Antibody substitutions against a YozE SAM-like protein

The target is a YozE SAM-like domain-containing protein from Spirosoma: MRFIAVYNQLQTATGVGFDSLIDALDFLFWGYEDDDLTPQGIYDALTDESIPYDHAGKPVTGSSLDSIRSIAKAYLKTSYRFSGLIPPGNVD

The starting binder is an antibody Fv: VH: EVQLVQSGAEVKKPGASVKVSCKASGYTSPSAIIHWVRQAPGQGLEWIGGINPSFGMTKYRRKFQGRVTMTADTSTSTVYMELSSLRSEDTAVYYCTRSSDSGGWPGFLYWGQGTLVTVSS VL: DVQVTQSPSSLSASVGDRVTITCRSSQSSKNQFNIDLLSWYLHKPGKAPQLLIYGGSNRLSGVPDRFSGSGSGTDFTLTISSLQPEDFATYYCLQDLSDSTTFGQGTKVEIK

The site centres on a target helix carrying acidic D23 and D26 among hydrophobic L21, I22, L25, F27, F29 and W30, with strands and loops alongside. Binder residues are marked heavy or light, unmarked residues belong to the target, and numbering is sequential along each chain. All structures and binding effects here are computed, and none is measured. The baseline is the best design so far, initially the starting Fv.

1. Heavy S99, in CDR-H3, hydrogen-bonds to D23. What does heavy S99->R do? Prediction: the modelled interaction gets much stronger, and this design becomes the baseline. Arginine forms salt bridges with D23 and D26 and lies against I22. Its long reach and broad, positively charged tip probably suit these acids, which sit a helical turn apart.

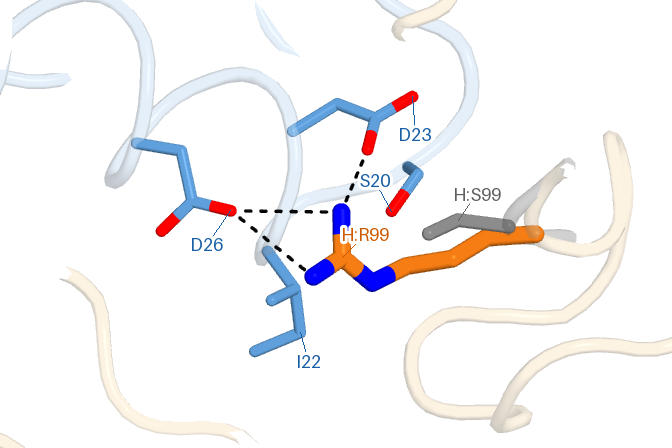
Heavy S99->R beside I22, D23 and D26, with the old side chain gray, the new one orange and target residues blue. Each close-up shows one of several predicted models, with close polar atoms joined by dashes; the text counts only contacts that most of the models share.

2. With heavy R99 bridging D23 and D26, what follows from heavy R99->K? Prediction: the effect is strongly negative. Lysine keeps I22 and the salt bridge to D26 but loses D23. Positive charge alone seems insufficient, perhaps because lysine's compact amine cannot span both acids.

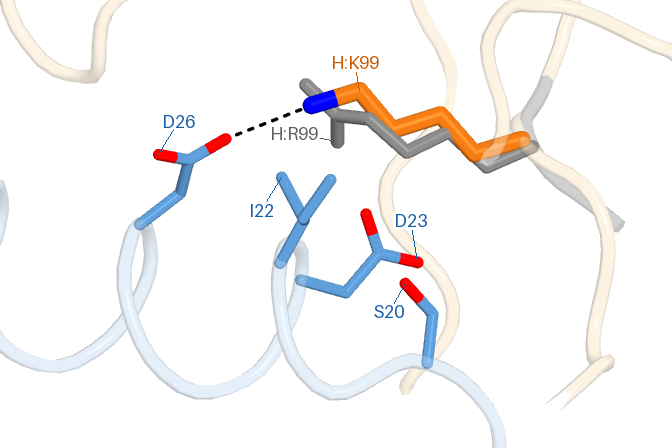
Heavy R99->K beside I22, D23 and D26.

3. How does heavy R99->Y fare, putting a ring where arginine meets I22, D23 and D26? Prediction: the modelled interaction gets weaker, so arginine stays. Tyrosine touches I22 but forms no salt bridge, which likely accounts for the decline. The contacts do not explain why lysine suffers more.

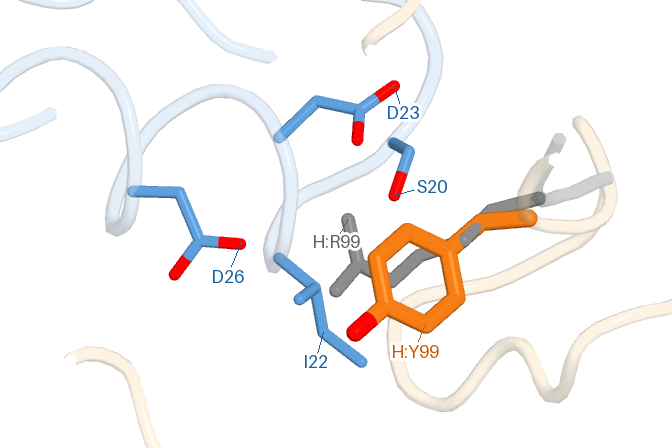
Heavy R99->Y near I22, D23 and D26.

4. Light F33, in CDR-L1, rests against L21, L25 and I51. What comes of light F33->R? Prediction: there is little change, and the baseline stands. Arginine retains only I51, suggesting that the ring's leucine contacts add little.

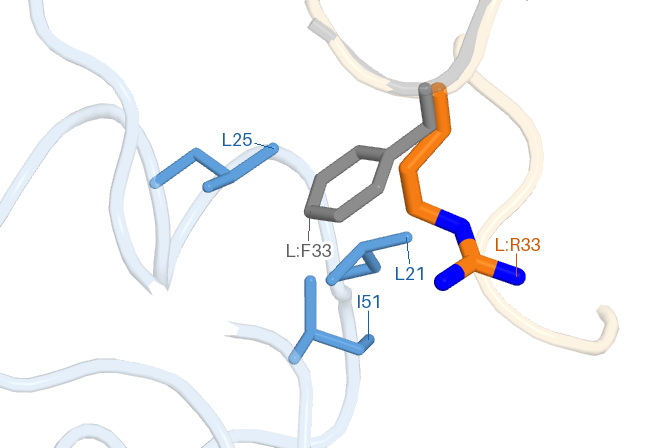
Light F33->R with L21, L25 and I51.

5. Heavy F55, in CDR-H2, contacts V16 and F27. What if its ring grows, through heavy F55->W? Prediction: the effect is about neutral, and phenylalanine stays. Tryptophan keeps F27 and trades V16 for Y7, while heavy G103 gains a backbone hydrogen bond with L21. The gains and the loss may offset each other.

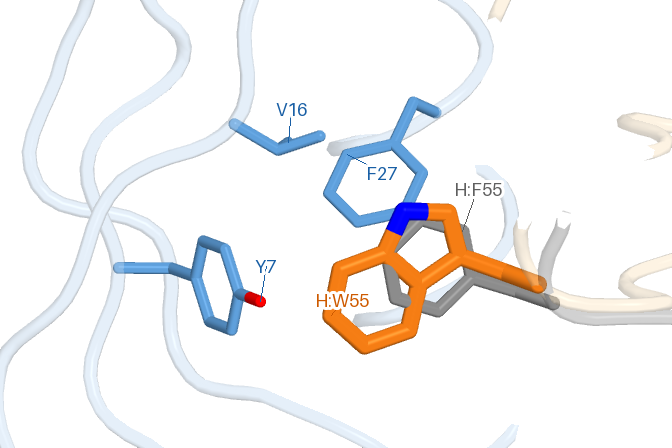
Heavy F55->W among Y7, V16 and F27.

6. And heavy F55->Y, adding a hydroxyl to the ring that meets V16 and F27? Prediction: the modelled interaction is much the same, leaving the baseline in place. Tyrosine holds F27 without V16, and heavy H35 picks up W30. The V16 contact appears dispensable.

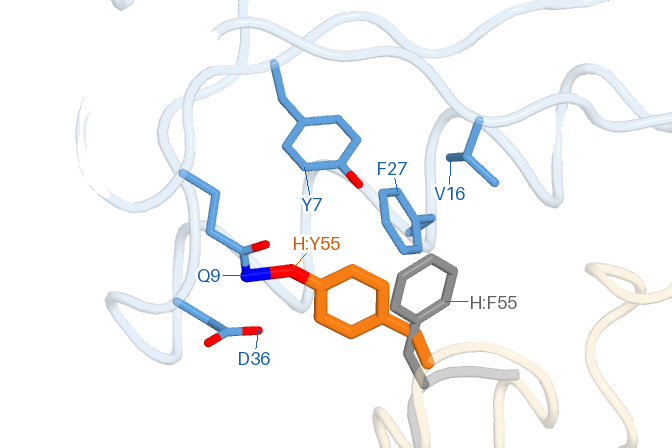
Heavy F55->Y near Y7, V16 and F27.

7. Heavy K59 lies against W30, while light Q32 hydrogen-bonds to the backbone of P52 and D54. What happens with heavy K59->F and light Q32->N together? Prediction: the effect is strongly negative, and neither is kept. The binder cannot be placed reliably, so its new contacts are unknown. Asparagine may be too short to reach that backbone, but either substitution could be responsible.

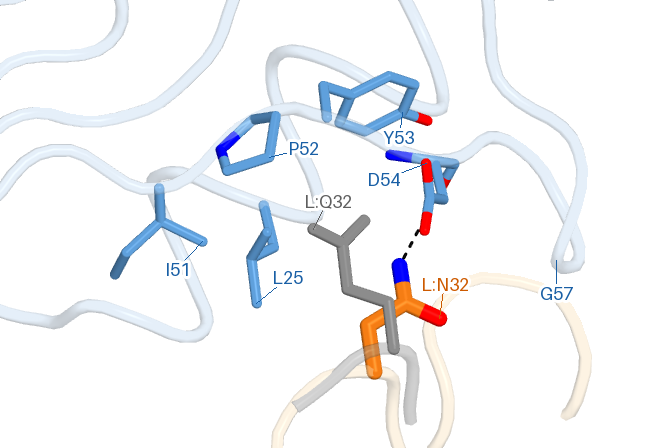
Light Q32->N with P52, Y53 and D54.

8. What does heavy F55->I do, replacing the ring against V16 and F27 with a branched chain? Prediction: the modelled interaction weakens, and phenylalanine remains. Isoleucine touches F27 and loses V16. Since tyrosine and tryptophan also lose V16 without penalty, the likelier cause is the absence of an aromatic face against F27.

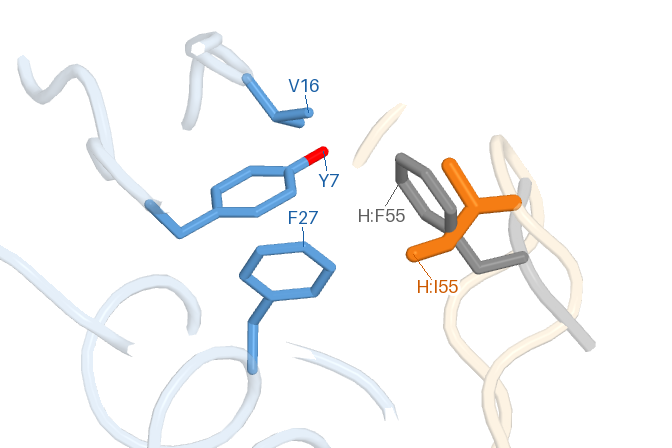
Heavy F55->I beside Y7, V16 and F27.

9. Heavy N52, in CDR-H2, only grazes F18, F27 and W30. How does heavy N52->L compare? Prediction: the effect is positive, and leucine joins the baseline. It settles against F18 and F27. A nonpolar side chain of similar size probably suits these rings better than an amide, which pays a price for leaving water.

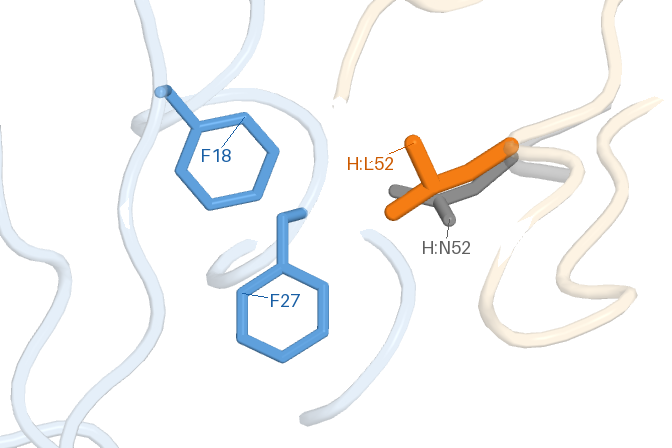
Heavy N52->L with F18 and F27.

10. In this baseline, heavy S29 of CDR-H1 hydrogen-bonds to D19. What follows from heavy S29->G? Prediction: little changes, and serine is retained. Glycine hardly reaches D19, but neighbouring heavy P30 now contacts G17 and F18, possibly making up for the lost bond.

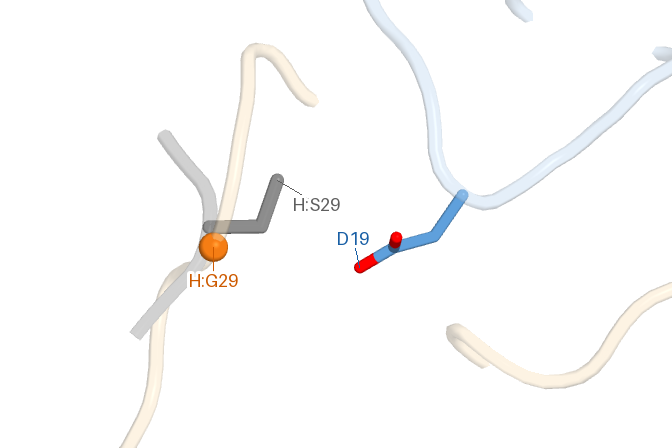
Heavy S29->G near D19.

11. Heavy S31 bonds to the G17 backbone and touches F18, while heavy G104, in CDR-H3, just brushes F3, L21 and I22. What do heavy S31->N and heavy G104->Y do together? Prediction: the modelled interaction gets stronger, and both enter the baseline. Asparagine preserves serine's contacts. Tyrosine hydrogen-bonds to R2 and fits against R2, F3 and L21, and heavy G103 gains a backbone bond with L21. Filling that space is a plausible reason, though neither substitution is tested alone.

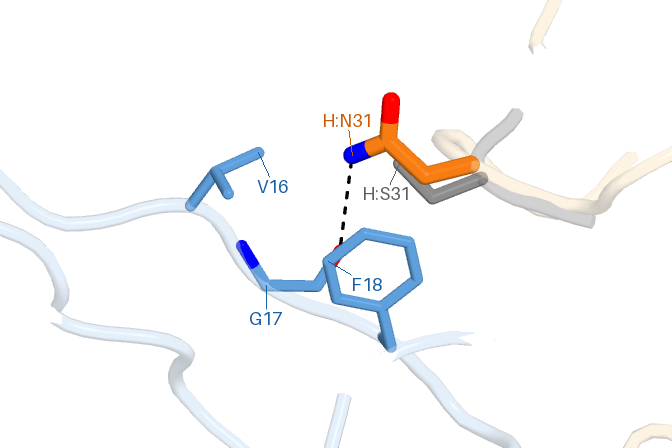
Heavy S31->N beside V16, G17 and F18.

12. Light N31 skims I22 and L25. Light S98, in CDR-L3, hydrogen-bonds to D26, touches F29 and bonds through its backbone to W30. What about light N31->D with light S98->Y? Prediction: the effect is negative, and both are dropped. Aspartate makes no lasting contact, while tyrosine lies against L25 and F29 without serine's hydrogen bonds. Heavy Y104 also loses its bond to R2. Those losses, or added negative charge near an acidic target, may explain the result, but the substitutions cannot be separated.

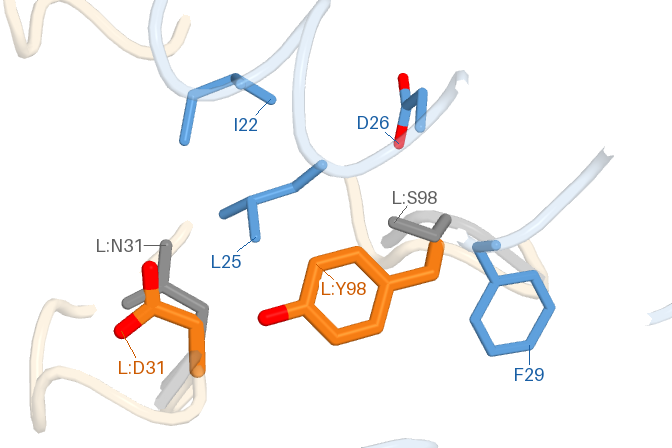
Light S98->Y and light N31->D with I22, L25, D26 and F29.

13. Light F33 still meets L21, L25 and I51. Does light F33->I alter the picture? Prediction: the modelled interaction holds roughly steady, and the baseline is unchanged. Isoleucine keeps L21 and I51, while light Q32 takes up L25. As with arginine, a ring seems unnecessary here.

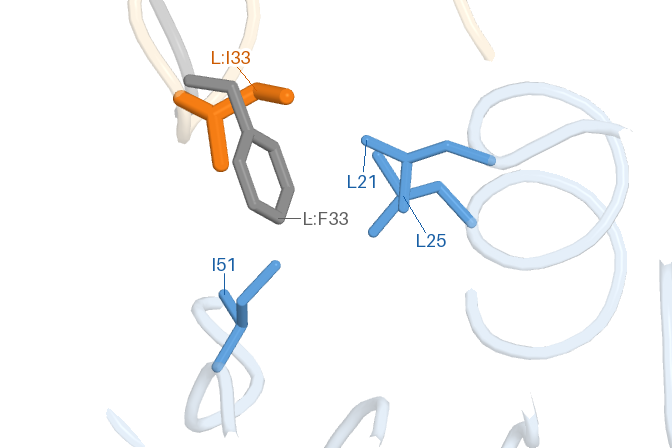
Light F33->I among L21, L25 and I51.

14. Heavy K59, in CDR-H2, leans on W30. What is the effect of heavy K59->I? Prediction: the modelled interaction gets weaker, so lysine stays. Isoleucine also touches W30, so the contacts offer no explanation. Lysine's flexibility or charge may suit the tryptophan ring and its acidic surroundings.

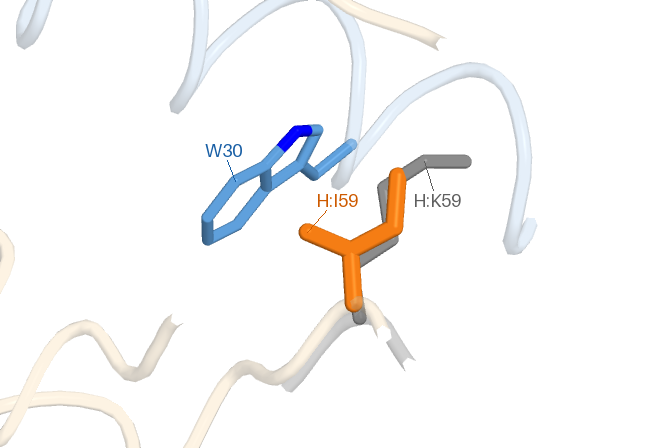
Heavy K59->I beside W30.

15. Heavy S100, in CDR-H3, makes only glancing contact with S20. What happens when heavy S100->A removes its hydroxyl? Prediction: the effect is essentially neutral, and serine remains. Alanine is just as peripheral, suggesting that the hydroxyl contributes little.

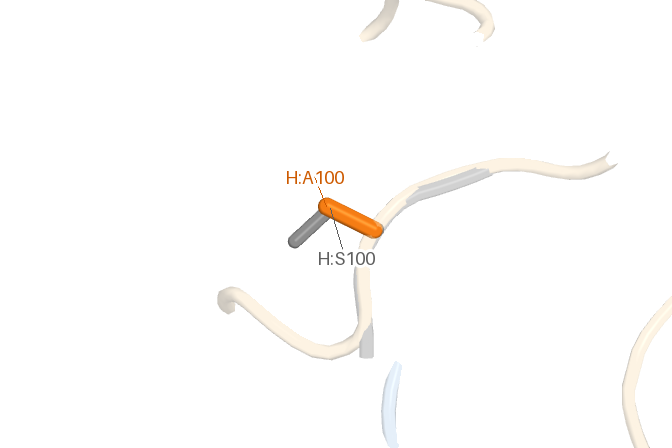
Heavy S100->A, with no target residue close enough to draw.

16. Heavy S29 hydrogen-bonds to D19. How does heavy S29->W fare? Prediction: there is no appreciable change, and the baseline holds. Tryptophan finds no stable target contact. Heavy T28 and heavy N31 reach M1, while heavy N31 loses F18, so the loop seems to adjust at little net cost.

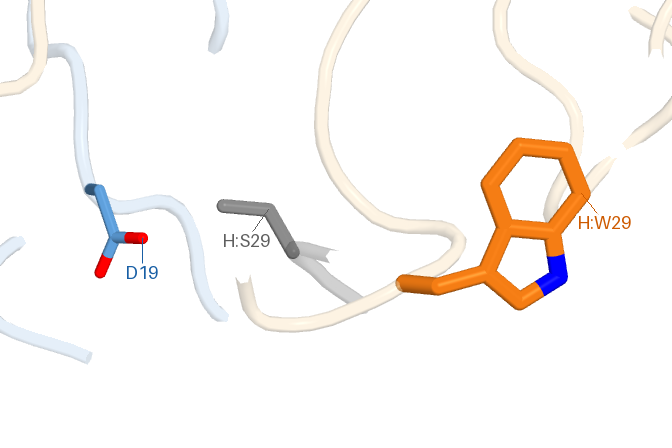
Heavy S29->W near D19.

The best overall is design 11, which carries heavy S99->R, heavy N52->L, heavy S31->N and heavy G104->Y. Its interface is confidently modelled, and its predicted interaction is much stronger than that of the starting Fv.

Its sequence is: VH: EVQLVQSGAEVKKPGASVKVSCKASGYTSPNAIIHWVRQAPGQGLEWIGGILPSFGMTKYRRKFQGRVTMTADTSTSTVYMELSSLRSEDTAVYYCTRRSDSGYWPGFLYWGQGTLVTVSS VL: DVQVTQSPSSLSASVGDRVTITCRSSQSSKNQFNIDLLSWYLHKPGKAPQLLIYGGSNRLSGVPDRFSGSGSGTDFTLTISSLQPEDFATYYCLQDLSDSTTFGQGTKVEIK

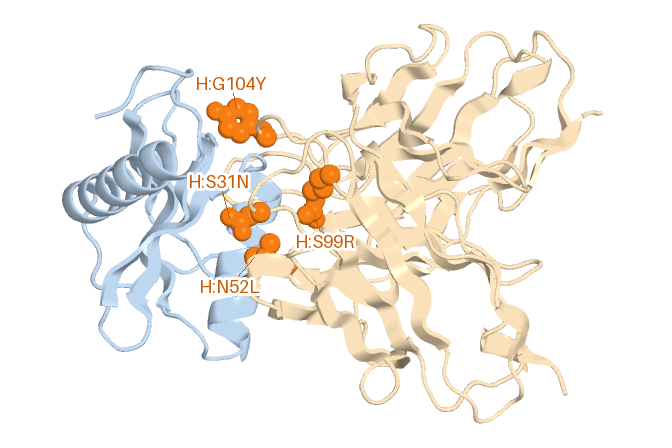
The final complex, with the target pale blue, the binder pale orange and side chains that differ from the start as orange spheres.

What, then, does this target want? Above all, the predictions favor arginine at heavy 99, reaching both D23 and D26. Around F18, F27 and W30, they favor leucine at heavy 52, an aromatic ring at heavy 55 and lysine at heavy 59. They also favor heavy N31 and heavy Y104 as a pair, with the tyrosine against R2, F3 and L21. Keeping the hydrogen bonds of light Q32 and light S98 looks prudent, although that evidence comes only from paired substitutions.

Light 33, heavy 29 and heavy 100 tolerate the substitutions tried. The predictions argue against lysine or tyrosine at heavy 99, isoleucine at heavy 55 or heavy 59, heavy F59 combined with light N32, and light D31 combined with light Y98.